# Fitting a nanobody loop to a bacterial UPF0225 protein

One tyrosine stood out on the target, the bacterial UPF0225 protein CMO55_23845. In the starting model, it made hydrogen bonds with three consecutive residues of a nanobody's third binding loop, CDR3. All structures and binding outcomes here were computed, with no experimental measurements behind them.

Target sequence: MSEIVCPCQSGKTYSLCCQPFHLAKAKPETAEQLMRSRYSAFALRLVDFLVTTTHPNSRSPRLKRDLEASIDETTWIGLEILKTSGGGSGDKTGKVEFVAKYRFGKDPKVLELHEHSRFRRFKGNWLYLDGKG

Starting nanobody: EVQLLESGGGEVQPGGSLRLSCAASGFNTSDHHMSWYRQAPGKQREWVSEITDRGRTNYAESVKGRFTISRDNAKNTLYLQMSSLRAEDTAVYYCAKRSGNFGLAPRFHWGQGTLVTVKP

Predicted starting complex, target first:
């Protein structure tokens, strides 16, 4: 059986994990699902998904252009969710702490992005608000 | 406007020490991942060390135990204390700010560099 593993490291295939969200066949029900879907979108360079899942309060007019200019500079190679607070299906806000591993440009060094991310519902949808390391 | 100004480079004998400084303006170093890179003549720029916005530090294997990264948030300045210097440490050293959070792919802002020469 030939299956593509989801970039988000959930252990599921892409088609059973993040792809339905990327194809707009389903909506993330939790902040963690949204976070994983955004990680996979970075890994797969799905700029429009990243723009539309950014909360309007954090969505600059230049976000799409800035993402297009930068998204190919990184290669994402791992994700570990460390903690969640709130962000359940019945919540309006949530926080996810994670470490994502990546390489920048042609440098072979594996770098880490460690972030405490905030998520918030907007018109019923989980969206990324901001984060700190 | 983000600005990074390195200083403290110079000539030193093998086994010697130098402390590099990177004065930052236009942002607070405490809010960002900061790093040192270096580039020897004819070589690719290579990562040396990093300090995260939460203060965790990491080092390239080639410098581990000899170099120490730190910052002074009150002075908005990043440091690299280099000891037991070797000829292979000769390079232009660059301070780098990694911008952003998970809202945008990582981007780097670079200083102009400061030259470190380890002479026989």
């Amino acid at each position: 059986m030939s299956e593509i593993v989801c970039p988000c490291q959930s252990g599921k295939t892409y088609s059973l994990c993040c792809q339905p969200f990327h194809l707009a066949k389903a909506k993330p029900e939790t902040a963690e699902q949204l976070m994983r879907s955004r990680y996979s979108a970075f890994a797969l360079r799905l700029v429009d998904f990243l723009v539309t899942t950014t909360h309007p309060n954090s969505r600059s007019p230049r976000l799409k252009r800035d993402l297009e200019a930068s998204i190919d500079e990184t290669t994402w190679i791992g994700l570990e969710i460390l903690k969640t607070s709130g962000g359940g299906s019945g919540d309006k806000t949530g926080k996810v702490e994670f470490v994502a591993k990546y390489r920048f440009g042609k440098d072979p060094k594996v770098l880490e992005l460690h972030e405490h991310s905030r998520f918030r519902r907007f018109k019923g949808n989980w969206l990324y608000l901001d984060g700190k390391g | 406007e983000v600005q990074l100004l390195e200083s403290g480079g110079g000539e030193v004998q093998p086994g010697g020490s130098l402390r590099l400084s990177c004065a930052a303006s236009g942002f607070n170093t405490s809010d960002h991942h900061m790093s040192w890179y270096r580039q020897a003549p004819g070589k690719q720029r290579e990562w040396v060390s990093e300090i995260t916005d939460r203060g965790r530090t990491n080092y390239a294997e080639s410098v581990k135990g000899r170099f120490t990264i730190s910052r002074d948030n009150a002075k908005n300045t990043l440091y690299l204390q280099m000891s037991s210097l070797r000829a292979e440490d000769t390079a232009v050293y660059y301070c780098a700010k990694r911008s952003g959070n998970f809202g945008l792919a990582p981007r780097f802002h670079w200083g102009q560099g400061t030259l470190v020469t380890v002479k026989p």

Numbering runs sequentially along each chain, without an antibody scheme. Every substitution was made in the nanobody, and each mutant was compared with the best design so far, called the template.

## 1. Arg107Ile

The modeled complex suggested that Arg107Ile loosened binding. This CDR3 arginine had rested against Ser70 on a target helix. Isoleucine is shorter, branched and uncharged, so reach or charge may have mattered, but the mutant could not be placed reliably on the target.

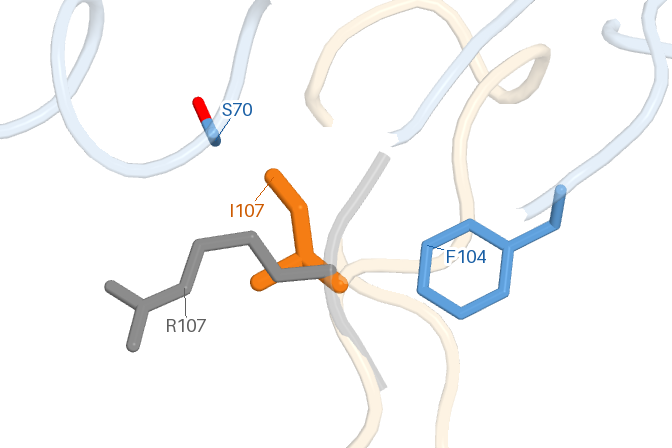
Arg107Ile overlaid on the template's pose, with the old side chain gray, the new one orange, and target Ser70 and Phe104 blue. Only one of the repeated predictions is pictured each time, with dashes for its possible hydrogen bonds; the description keeps to bonds found in a majority of the models.

## 2. Phe102Arg

For Phe102Arg, the model returned impaired binding. The CDR3 phenylalanine had occupied a largely hydrophobic target pocket that included Tyr39, Phe42, Phe98 and Leu113. No dependable pose emerged, but burying a positive charge there, beside target Arg38, was probably costly.

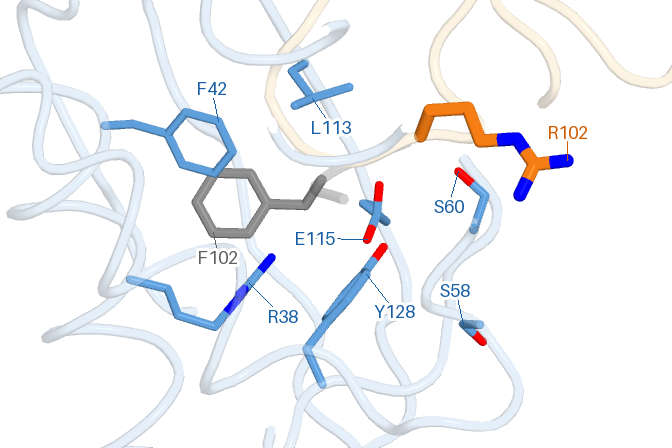
Phe102Arg overlaid on the template's pose, with target Arg38, Phe42 and Leu113.

## 3. Arg107Asp

Against the template, Arg107Asp lost on predicted affinity. Its binding geometry was uncertain, though a short, negative aspartate may have been unable to reproduce arginine's packing against target Ser70.

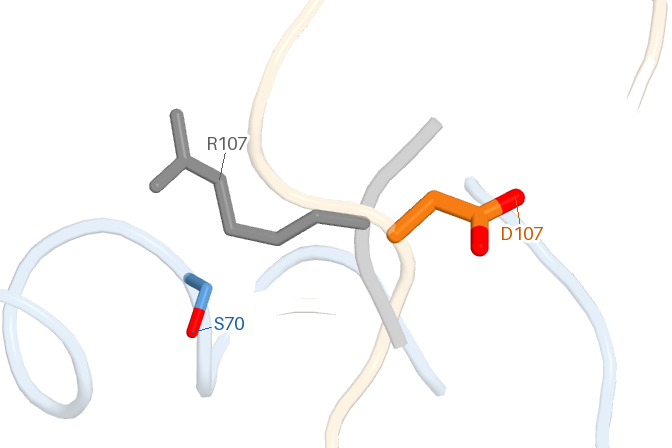
Arg107Asp with target Ser70.

## 4. Arg107Glu

When Arg107Glu was introduced, the computed verdict was impairment. Glutamate reaches farther than aspartate, yet it also gave no convincing pose. The lone contact with target Ser70 did not readily explain why arginine beat all three replacements.

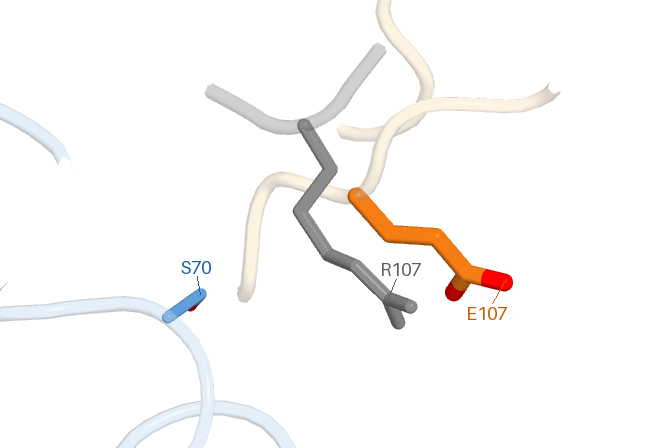
Arg107Glu with target Ser70.

## 5. Arg98Phe + Ala105Thr

Predicted binding after Arg98Phe + Ala105Thr was weaker. In CDR3, Arg98 had hydrogen-bonded to target Tyr102 and the Glu112 backbone, which a phenyl ring cannot do. Ala105 had sat against target Phe42 and Ser70, where threonine might have been cramped. The complex was unresolved, and either substitution could have been responsible.

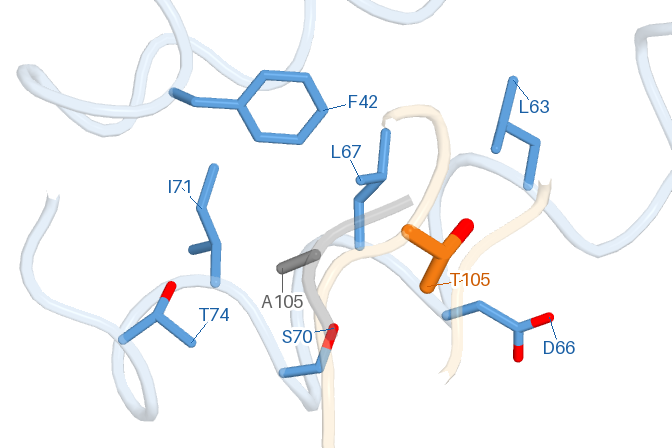
Ala105Thr with target Phe42, Leu67 and Ser70.

## 6. Asn101Asp + Phe102Tyr

Modeling suggested that Asn101Asp + Phe102Tyr loosened binding. The nanobody's Asn101 had hydrogen-bonded to target Tyr128 and the Gly131 backbone. Aspartate removed a hydrogen-bond donor, while tyrosine added a hydroxyl to the pocket-filling ring. Both were plausible liabilities, with no trustworthy pose to separate them.

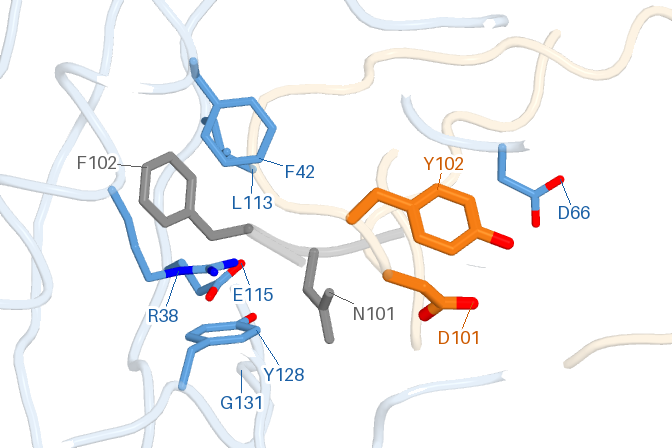
Asn101Asp + Phe102Tyr overlaid on the template's pose, with target Phe42, Tyr128 and Gly131.

## 7. Phe102Lys + Gly103Trp

The model's output for Phe102Lys + Gly103Trp was impaired binding. Lysine brought charge to the pocket position, and bulky tryptophan replaced a glycine whose backbone had bonded to target Tyr128. Charge burial or crowding could have hurt, although the mutant's placement remained uncertain.

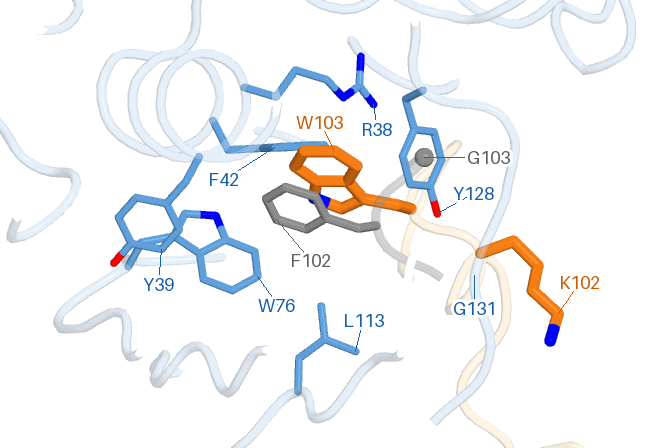
Phe102Lys + Gly103Trp overlaid on the template's pose, with target Tyr39, Phe42 and Tyr128.

## 8. Phe102Met + Gly103Leu

Against the template, Phe102Met + Gly103Leu won on predicted affinity. Flexible, nonpolar methionine kept most of the pocket contacts, reached target Trp76 and preserved backbone hydrogen bonds to target Arg38, Glu115 and Tyr128. Leucine gave up glycine's hydrogen bond but nestled against target Thr54, Leu63 and Tyr128. The nanobody's Phe108 also picked up target Leu111.

Broader hydrophobic packing probably helped, though neither substitution was tested alone. Both entered the template.

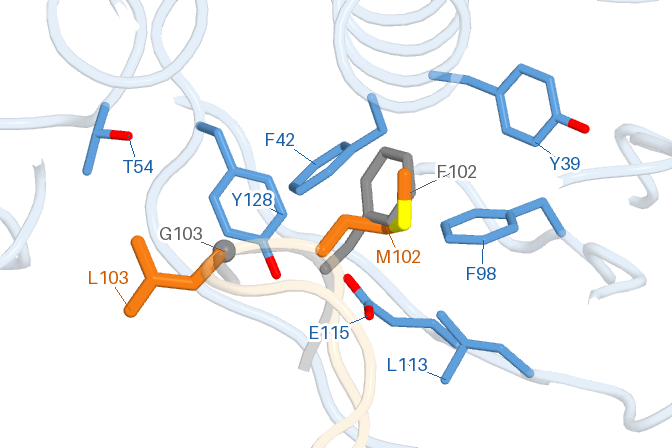
Phe102Met + Gly103Leu with target Phe42, Thr54, Phe98 and Tyr128.

## 9. Arg54Phe + Phe108Leu

With Arg54Phe + Phe108Leu introduced, the predicted verdict was impairment. Arg54, in CDR2, had only grazed target His116 and Gly133, whereas Phe108 had lain against target Phe104 and Leu111. Losing that aromatic packing was one possible cause, but no reliable structure supported it.

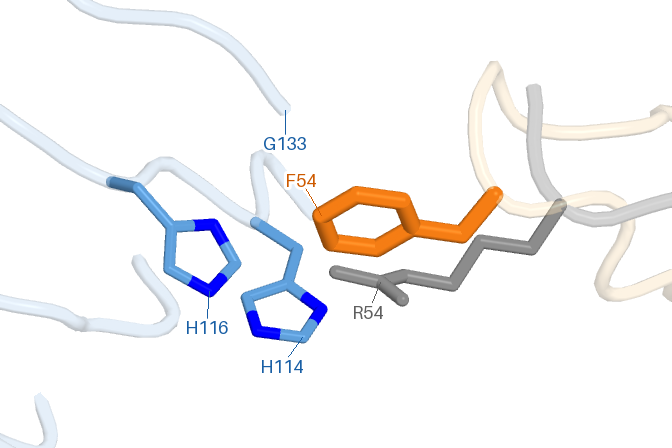
Arg54Phe with target His114, His116 and Gly133.

## 10. Met102Pro + Leu104Thr

Computed binding after Met102Pro + Leu104Thr was far weaker. Met102 had supplied pocket packing and backbone hydrogen bonds, while Leu104 had touched target Leu63, Asp66 and Leu67. Proline is short, rigid and lacks a backbone NH, so it may have undermined both of methionine's roles. The pair yielded no credible pose.

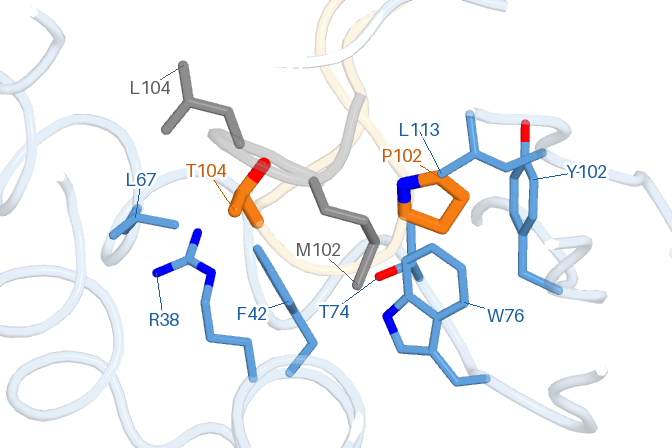
Met102Pro + Leu104Thr overlaid on the template's pose, with target Arg38, Phe42 and Leu67.

## 11. Ala105Ile

The model suggested that Ala105Ile loosened binding. In this template, alanine's methyl group had fitted against target Phe42 and Thr74. Isoleucine was probably too large for that space, although its own contacts could not be established.

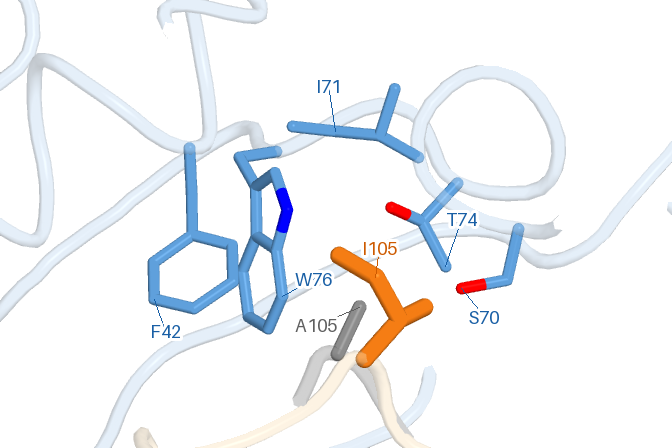
Ala105Ile with target Phe42, Ile71 and Thr74.

## 12. Asn101His

For Asn101His, the model reported impaired binding. Asparagine had leaned on target Gly131, and a larger ring may have fitted poorly so close to the target backbone. The mutant had no well-defined pose.

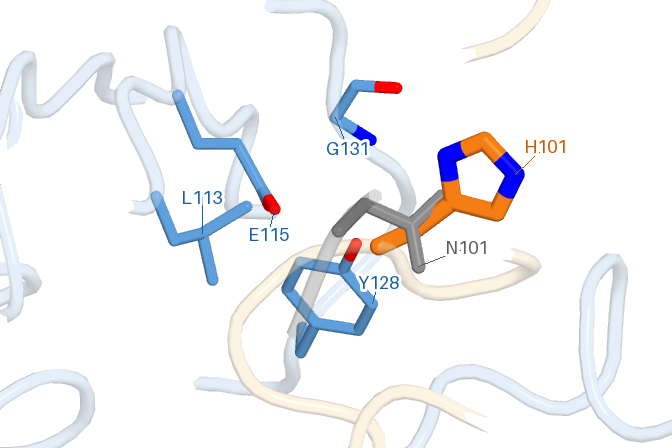
Asn101His with target Glu115, Tyr128 and Gly131.

## 13. Gly100Ser + Leu104Thr

Gly100Ser + Leu104Thr beat the template on predicted affinity. Serine extended glycine's faint contacts with target Leu113 and Glu115 to His114 and the chain's last three residues. Threonine kept target Asp66 and Leu67 but released Leu63. Elsewhere, the nanobody's Ala105 regained target Ser70, while Met102 shed some packing.

These mixed changes did not clearly explain the gain. They did suggest that threonine was tolerable, making proline the likelier problem in mutant 10. Both substitutions were kept.

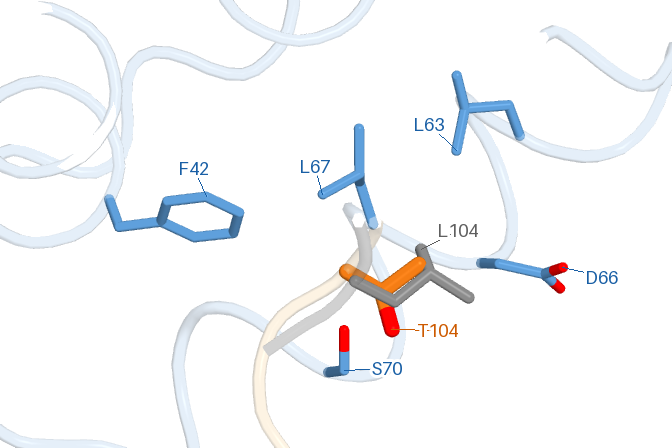
Leu104Thr with target Leu63, Asp66 and Leu67.

## 14. Thr52Ser

When Thr52Ser was introduced, the computed verdict was improvement. This CDR2 threonine had made no lasting target contact, and serine merely brushed target Gly133. Removing a methyl group may have let the loop settle, but the contacts offered little explanation. Ser52 joined the template.

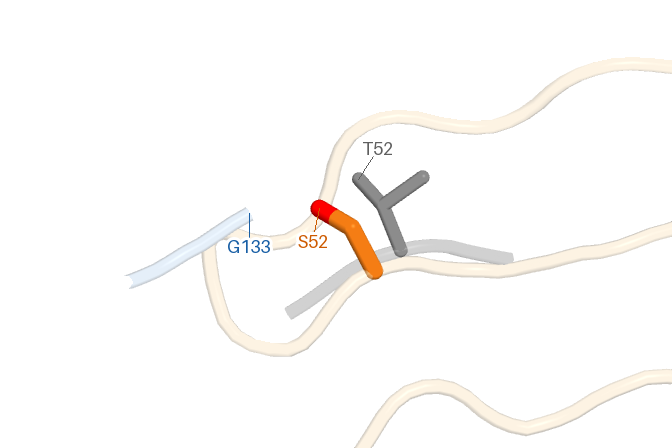
Thr52Ser with target Gly133.

## 15. Asn58Asp + Pro106Arg

Predicted binding after Asn58Asp + Pro106Arg was stronger. In CDR2, Asn58 had lacked a steady partner, whereas negatively charged aspartate formed a salt bridge with target Lys109. Pro106 had covered target Thr74, Trp76 and Tyr102. Its replacement only skimmed target Ser70, and the neighboring Arg107 covered that patch in the new model.

Framework Gln44 met target Lys106, framework Trp47 gained a backbone hydrogen bond to target Asp107, and CDR3 Arg98 reached target Leu111. Together, these gains may have outweighed contacts lost by the nanobody's Asp53 and Arg54. Both substitutions were carried forward.

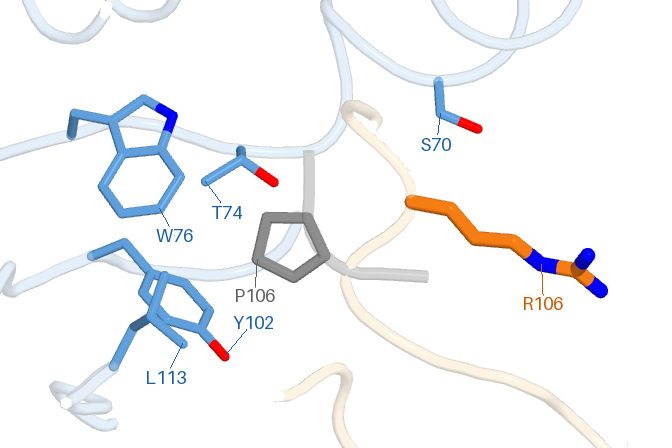
Pro106Arg with target Ser70, Thr74, Trp76 and Tyr102.

## 16. His33Ile + Ser100Ala

The modeled complex suggested that His33Ile + Ser100Ala greatly loosened binding. In CDR1, histidine had made no persistent contact, and isoleucine scarcely reached target Glu112. Alanine lacked serine's hydroxyl and its light contacts with target Glu115 and Lys132.

The nanobody's Asp53 and Arg54 bonded to the target's Gly133 backbone again, but the Asp58 salt bridge and the new Gln44 and Trp47 contacts disappeared. This hinted at an unfavorable shift of the whole nanobody, and the template stayed unchanged.

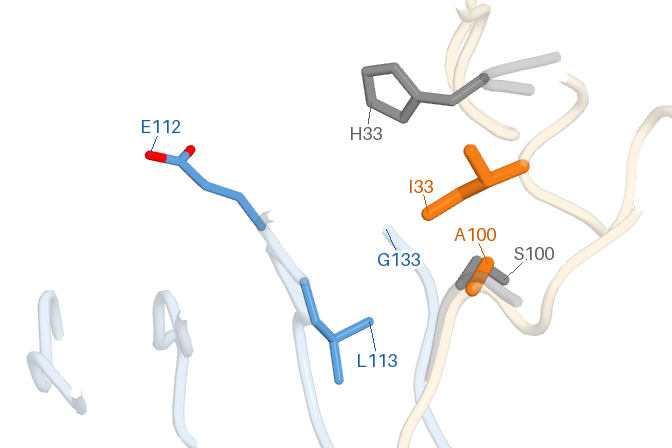
His33Ile + Ser100Ala with target Glu112, Leu113 and Gly133.

## What the predictions favored

Mutant 15 was the best design, with far better predicted binding than the start. It carried Thr52Ser + Asn58Asp + Gly100Ser + Phe102Met + Gly103Leu + Leu104Thr + Pro106Arg.

Final nanobody: EVQLLESGGGEVQPGGSLRLSCAASGFNTSDHHMSWYRQAPGKQREWVSEISDRGRTDYAESVKGRFTISRDNAKNTLYLQMSSLRAEDTAVYYCAKRSSNMLTARRFHWGQGTLVTVKP

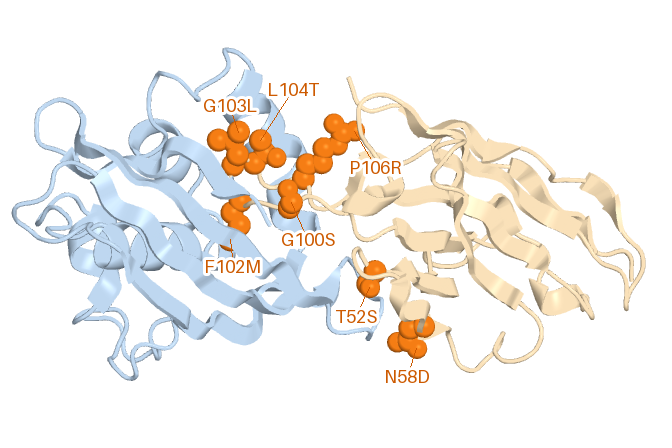
The final complex, with the target pale blue, the nanobody pale orange and side chains that differ from the start as orange spheres.

The predictions favored a hydrophobic CDR3 anchor, with flexible Met102 in the target's aromatic pocket and Leu103 against target Tyr128. Around it they preferred compact side chains: polar Ser100, Asn101 and Thr104, and small, nonpolar Ala105. Arg98 supplied a hydrogen bond to the target backbone, while long Arg107 and aromatic Phe108 covered further target rings. In CDR2, the favored combination included a small serine at 52 and an acid at 58 facing target Lys109.

The choices to avoid were charge or proline at 102, extra bulk at 101 or 105, and acids or isoleucine at 107. Because many substitutions came in pairs, several of these preferences remained inferences about combinations.